Q: The target is a DNA2/NAM7 helicase-like C-terminal domain-containing protein from Bacteroides sp. CAG:633.

Target sequence: MNLAEGLEDSEFADILVRRVAFLPSEPEPALQSSKVNHAEARIVARLAVAVYHQYDRTSGFCPLSTLGIITPYRSQIALIRKELAATGIPQLNDVLVDTVERFQGSERDVIIYSFCVNRASQLKFLANMTEENGVLIDRKLNVALTRARRQMFMTGVPQLLGQNPVYADLLDEIQGFL

Starting minibinder: ERVRYSRNYNFEMLRQRPGIVIQIPARKGGKRYARRVRLDVKPSDSDEEVERKLRALAERVVRESN

A: All structures and binding changes here are computed predictions, not laboratory measurements.

Q: What happens in the first trial, with Arg4Gly and Asn10Tyr at binder loop positions?

A: The pair is predicted to be severely damaging. Originally, Arg4 forms a salt bridge with target Glu173, and Asn10 shares a backbone hydrogen bond with target Val17. The variant cannot be placed reliably on the target, and neither substitution can be singled out.

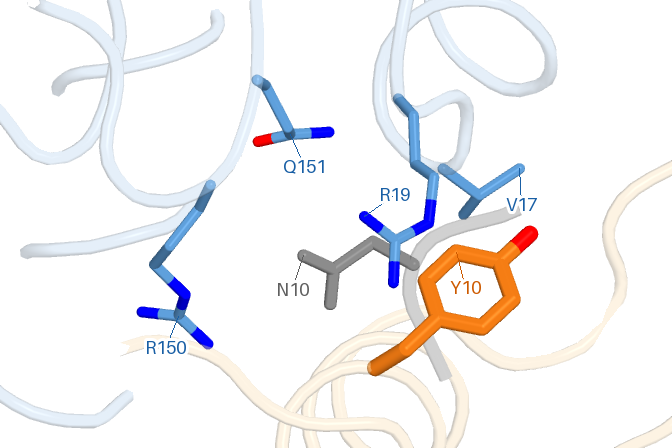
Asn10Tyr is overlaid on the earlier pose, with the old side chain gray, the new one orange, and target Val17, Arg19, Arg150 and Gln151 blue. Only one of the repeated predictions is pictured each time, with dashes for its possible hydrogen bonds; some don't hold up in repeat predictions, and the text doesn't count them.

Q: What about Asn8Ile, in the same loop?

A: It is predicted to strengthen binding and becomes the running best. Isoleucine keeps the backbone hydrogen bond with target Arg19, gives up asparagine's bond to target Val20, and rests against target Phe177. Binder Arg7 also loses its bond to Arg19. A nonpolar side chain probably suits the aromatic neighbor well enough to outweigh these losses.

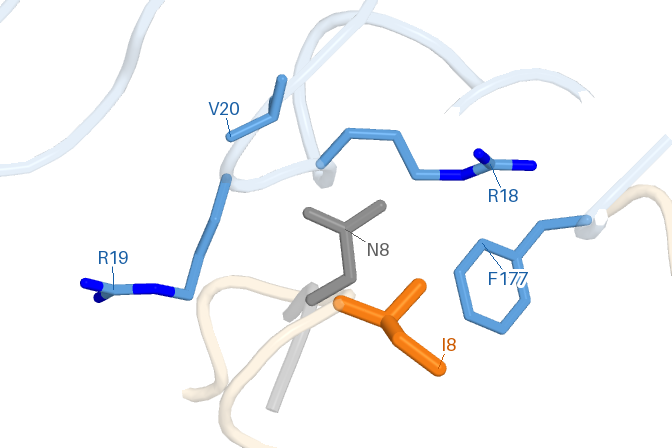
Asn8Ile is shown with target Arg18, Arg19, Val20 and Phe177.

Q: And Ala58Phe, in the binder's second helix?

A: This is predicted to be tolerated, with little change, and is not kept. Alanine has no steady target contact, and the larger ring only grazes target Phe177.

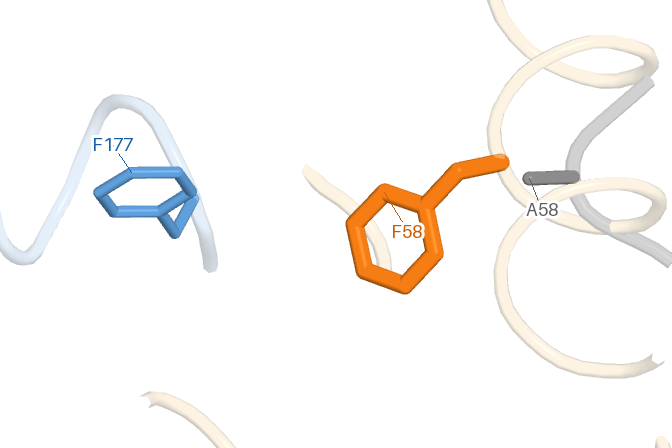
Ala58Phe is shown with target Phe177.

Q: How does Ile8Gly fare?

A: It is predicted to weaken binding greatly. Ile8 bonds to the backbone of target Arg19 and touches Phe177, whereas the variant has no dependable bound arrangement. Glycine removes the packing side chain and may make the loop too flexible.

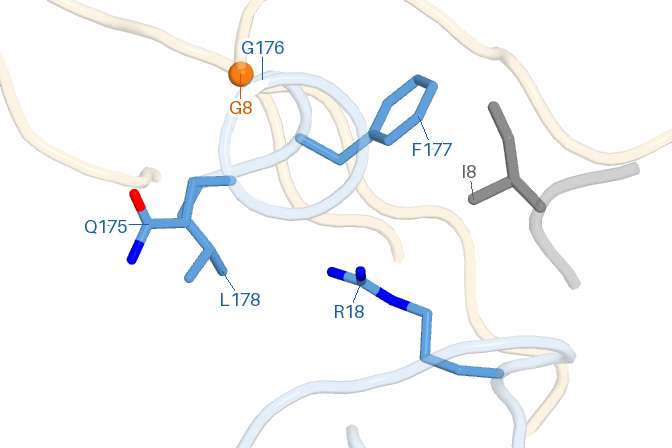
Ile8Gly is overlaid on the earlier pose near target Arg18, Gly176 and Phe177.

Q: Suppose the loop takes Tyr9Lys and the first helix Met13Tyr?

A: Together they are predicted to be very damaging. Tyr9 lies against target Val17 and Arg18, and Met13 against target Val17, Gln54 and Tyr55. The variant's placement is uncertain, so charge repulsion from Arg18 and crowding by the new ring are only possibilities.

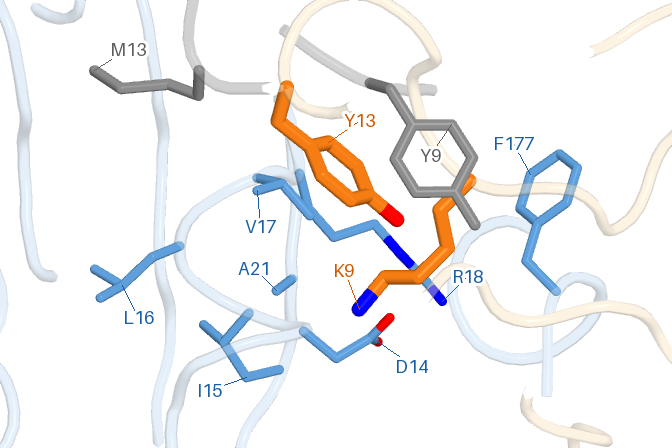
Met13Tyr and Tyr9Lys are overlaid on the earlier pose near target Leu16, Val17 and Arg18.

Q: What do the loop substitutions Arg7Pro and Pro18Tyr do?

A: They are predicted to weaken binding sharply. Arg7 only brushes target Arg19, and Pro18 has no consistent partner, so the contacts do not explain why the variant lacks a reliable fit. Adding one proline and removing another may reshape the loops.

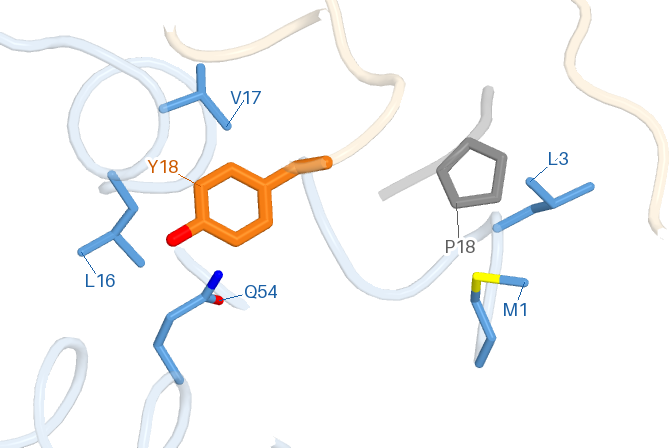
Pro18Tyr is overlaid on the earlier pose near target Leu16, Val17 and Gln54.

Q: How about Met13Ala with Gln23Arg, in the binder's first strand?

A: This pair is predicted to be advantageous and joins Ile8 in the running best. Ala13 still touches target Val17, though no longer Gln54 or Tyr55. Arg23 retains glutamine's packing and backbone hydrogen bond with target Asp14, adding a salt bridge to it and a backbone hydrogen bond to target Arg18. Charge pairing is a plausible cause, but neither substitution is tested alone.

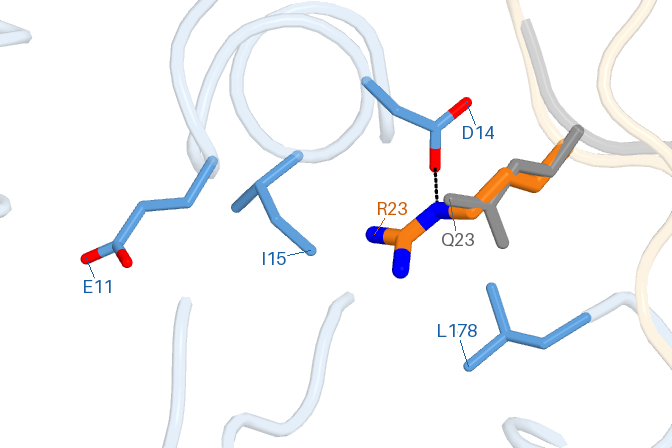
Gln23Arg is shown with target Glu11, Asp14, Ile15 and Leu178.

Q: What comes of Tyr9Asp with Leu14Ile, in the first helix?

A: The prediction is much weaker binding, with no trustworthy placement. In the running best, both positions contact target Val17, and Tyr9 also packs against target Arg18 and hydrogen-bonds to Arg18 and Arg19. Losing the ring or changing leucine's branching could disturb that fit.

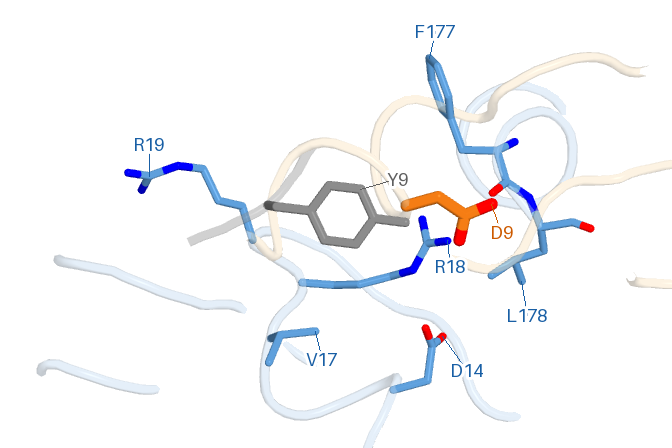
Tyr9Asp is overlaid on the earlier pose near target Val17, Arg18 and Arg19.

Q: And Ile20His with Ile24Val, both in the first strand?

A: These are predicted to be strongly damaging. Position 20 leaves target Val17 to touch target Ala13 and hydrogen-bond to Asp14, while binder Arg23 loses its backbone bond to that aspartate. Position 24 skims target Leu178 either way. The shifts point toward histidine, a more polar residue, without isolating it.

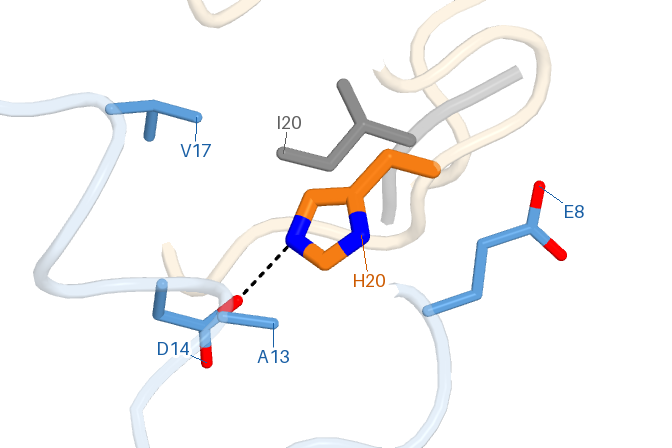
Ile20His is shown with target Glu8, Ala13, Asp14 and Val17.

Q: What about Tyr9Leu alongside the strand substitution Ile22Val?

A: Binding is predicted to weaken substantially. Leucine preserves the packing against target Val17 and Arg18 but loses tyrosine's hydrogen bond to Arg18. Position 22 stays at the fringe of target Asp14 and Val17, and binder Arg32 gains contact with target Gly176. Nonpolar bulk alone may be insufficient at position 9, though Ile22Val could contribute.

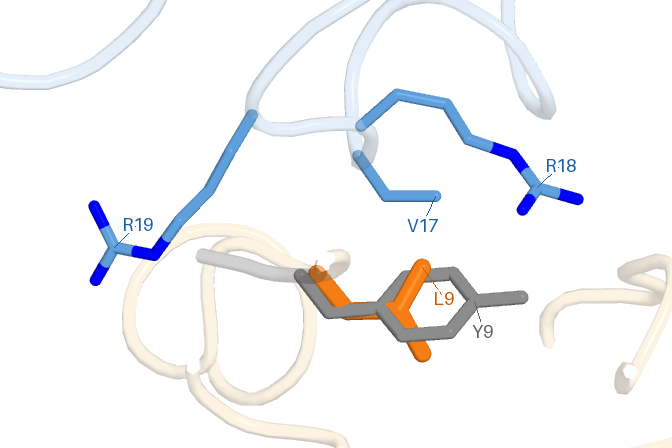
Tyr9Leu is shown with target Val17, Arg18 and Arg19.

Q: How do Leu14Tyr and, in the following loop, Arg17Tyr fare?

A: They are predicted to be highly damaging. Beforehand, Leu14 sits against target Val17, while binder Arg17 touches target Leu16 and hydrogen-bonds to Gln54. No convincing complex emerges afterward; one or both rings may fit poorly.

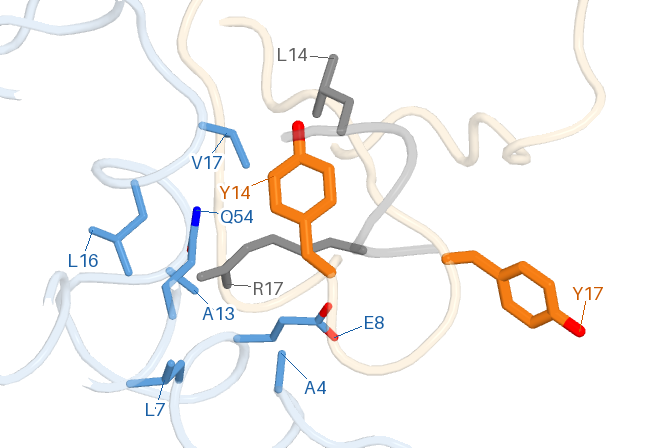
Arg17Tyr and Leu14Tyr are overlaid on the earlier pose near target Ala13, Leu16, Val17 and Gln54.

Q: What if the binder takes Ala13Glu and Ile20Phe?

A: That is predicted to weaken binding markedly. Both positions keep touching target Val17, with Glu13 adding a hydrogen bond to target Gln54 and Phe20 reaching target Ala13. Binder Ile8 also gains contact with target Arg18. However, binder Arg17 loses its bond to Gln54, and Arg23 its backbone bond to target Asp14. The larger side chains may displace more useful interactions than they create.

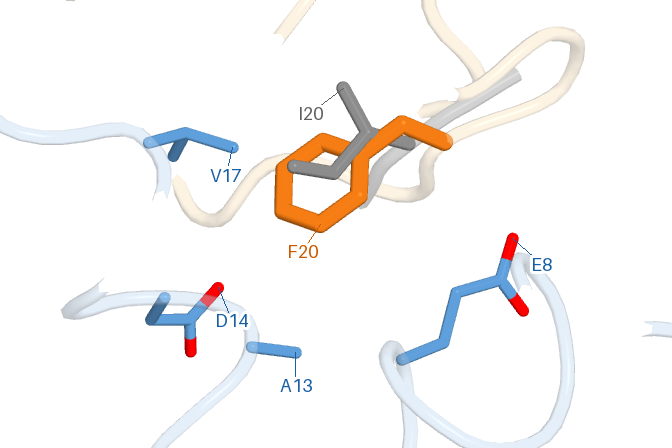
Ile20Phe is shown with target Glu8, Ala13, Asp14 and Val17.

Q: And Ile8Asn with Ile20Ala?

A: This combination is predicted to be very damaging. Asn8 still contacts target Arg19 and Phe177, but Ala20 scarcely reaches target Val17. Binder Arg23 again loses its backbone bond to target Asp14, and new bonds from binder Arg7 and Asn10 to target Arg19 and Arg150, respectively, apparently cannot compensate. Each replacement of Ile20 accompanies that loss, suggesting isoleucine helps seat the strand, although none is tested alone.

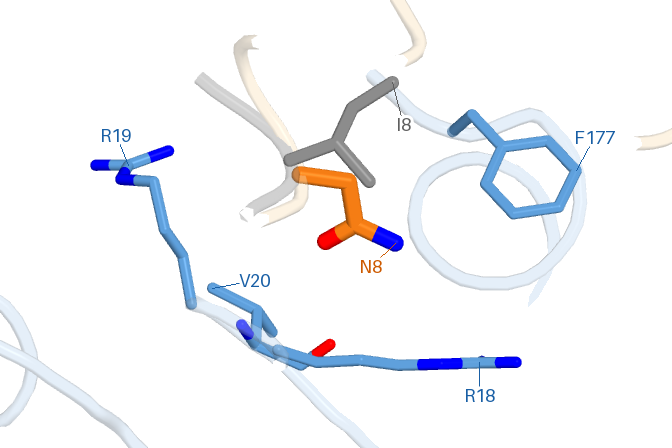
Ile8Asn is shown with target Arg18, Arg19, Val20 and Phe177.

Q: What happens when Arg17Tyr is paired with Ala58Phe?

A: The pair is predicted to strengthen binding, and both enter the running best. Tyr17 exchanges arginine's contacts with target Leu16 and Gln54 for packing against target Ala13 and Val17, a nonpolar surface that plausibly suits a ring. Phe58 only brushes target Phe177 and changed little in an earlier design, making Tyr17 the likelier contributor. This also casts suspicion on Leu14Tyr in the double-tyrosine trial.

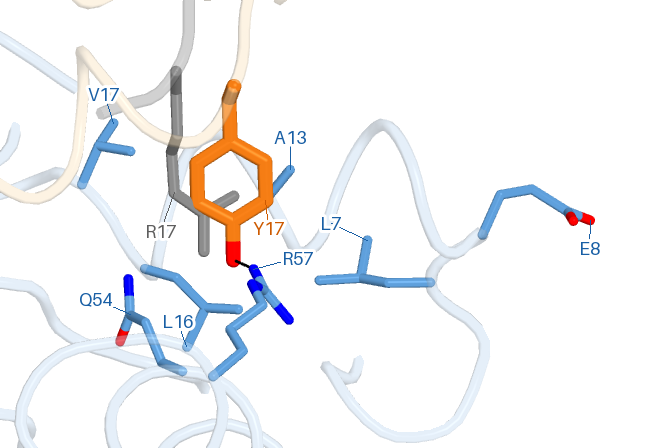
Arg17Tyr is shown with target Ala13, Leu16, Val17 and Gln54.

Q: What does Tyr9Asp do by itself?

A: It is predicted to be severely damaging. Tyr9 covers target Val17 and Arg18 and hydrogen-bonds to the latter; with aspartate, the binder has no reliable placement. A negative charge near Arg18 apparently cannot replace the ring and its hydroxyl.

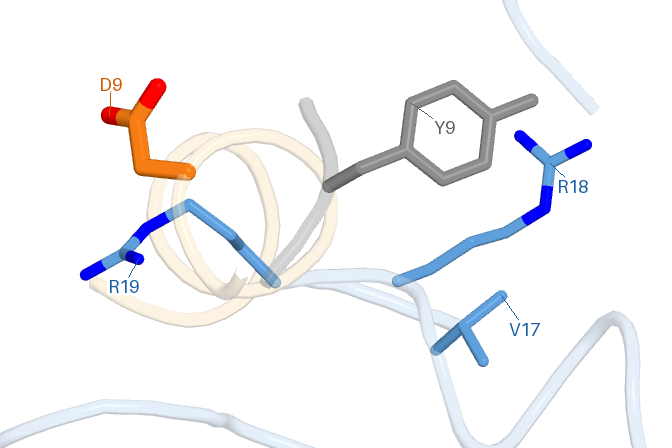
Tyr9Asp is overlaid on the earlier pose near target Val17, Arg18 and Arg19.

Q: Which design is best overall?

A: The one carrying Asn8Ile, Met13Ala, Arg17Tyr, Gln23Arg and Ala58Phe. It has a confidently modelled interface and is predicted to bind far better than the start.

Final sequence: ERVRYSRIYNFEALRQYPGIVIRIPARKGGKRYARRVRLDVKPSDSDEEVERKLRALFERVVRESN

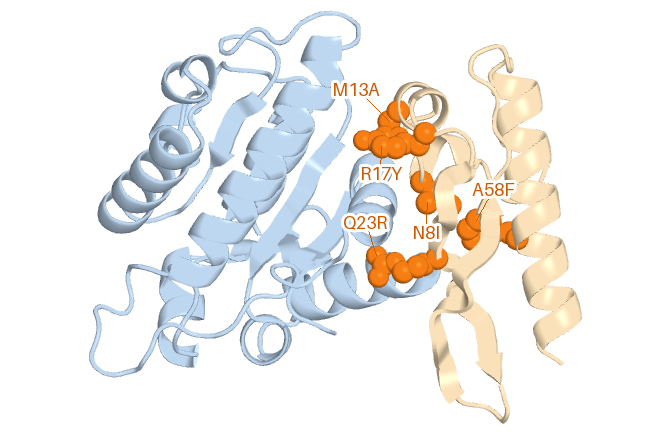
The final complex shows the target in pale blue and the binder in pale orange, with side chains that differ from the start as orange spheres.

Q: What does this target want from a binder?

A: The predictions favor nonpolar packing around target Val17, supplied by binder Tyr9, Ala13, Leu14, Tyr17 and Ile20. Position 9 appears to need a ring that can also hydrogen-bond, while a small residue serves at 13, an aromatic at 17, and medium aliphatic side chains at 14 and 20.

They also favor backbone pairing from binder positions 8 and 10 to target Arg19 and Val17, with a nonpolar side chain at 8 beside target Phe177. Binder Arg23 and Arg36 supply positive charges for target Asp14 and Glu11. Around these, binder Gln16 hydrogen-bonds to target Arg57, and Pro25 rests on the target's last three residues.

The predictions disfavor glycine at binder position 8 and aspartate at 9 most directly. Paired substitutions also argue against other replacements of Tyr9, changing Leu14 or Ile20, rearranging the loop prolines, and gaining contacts at the cost of Arg23's backbone bond to target Asp14.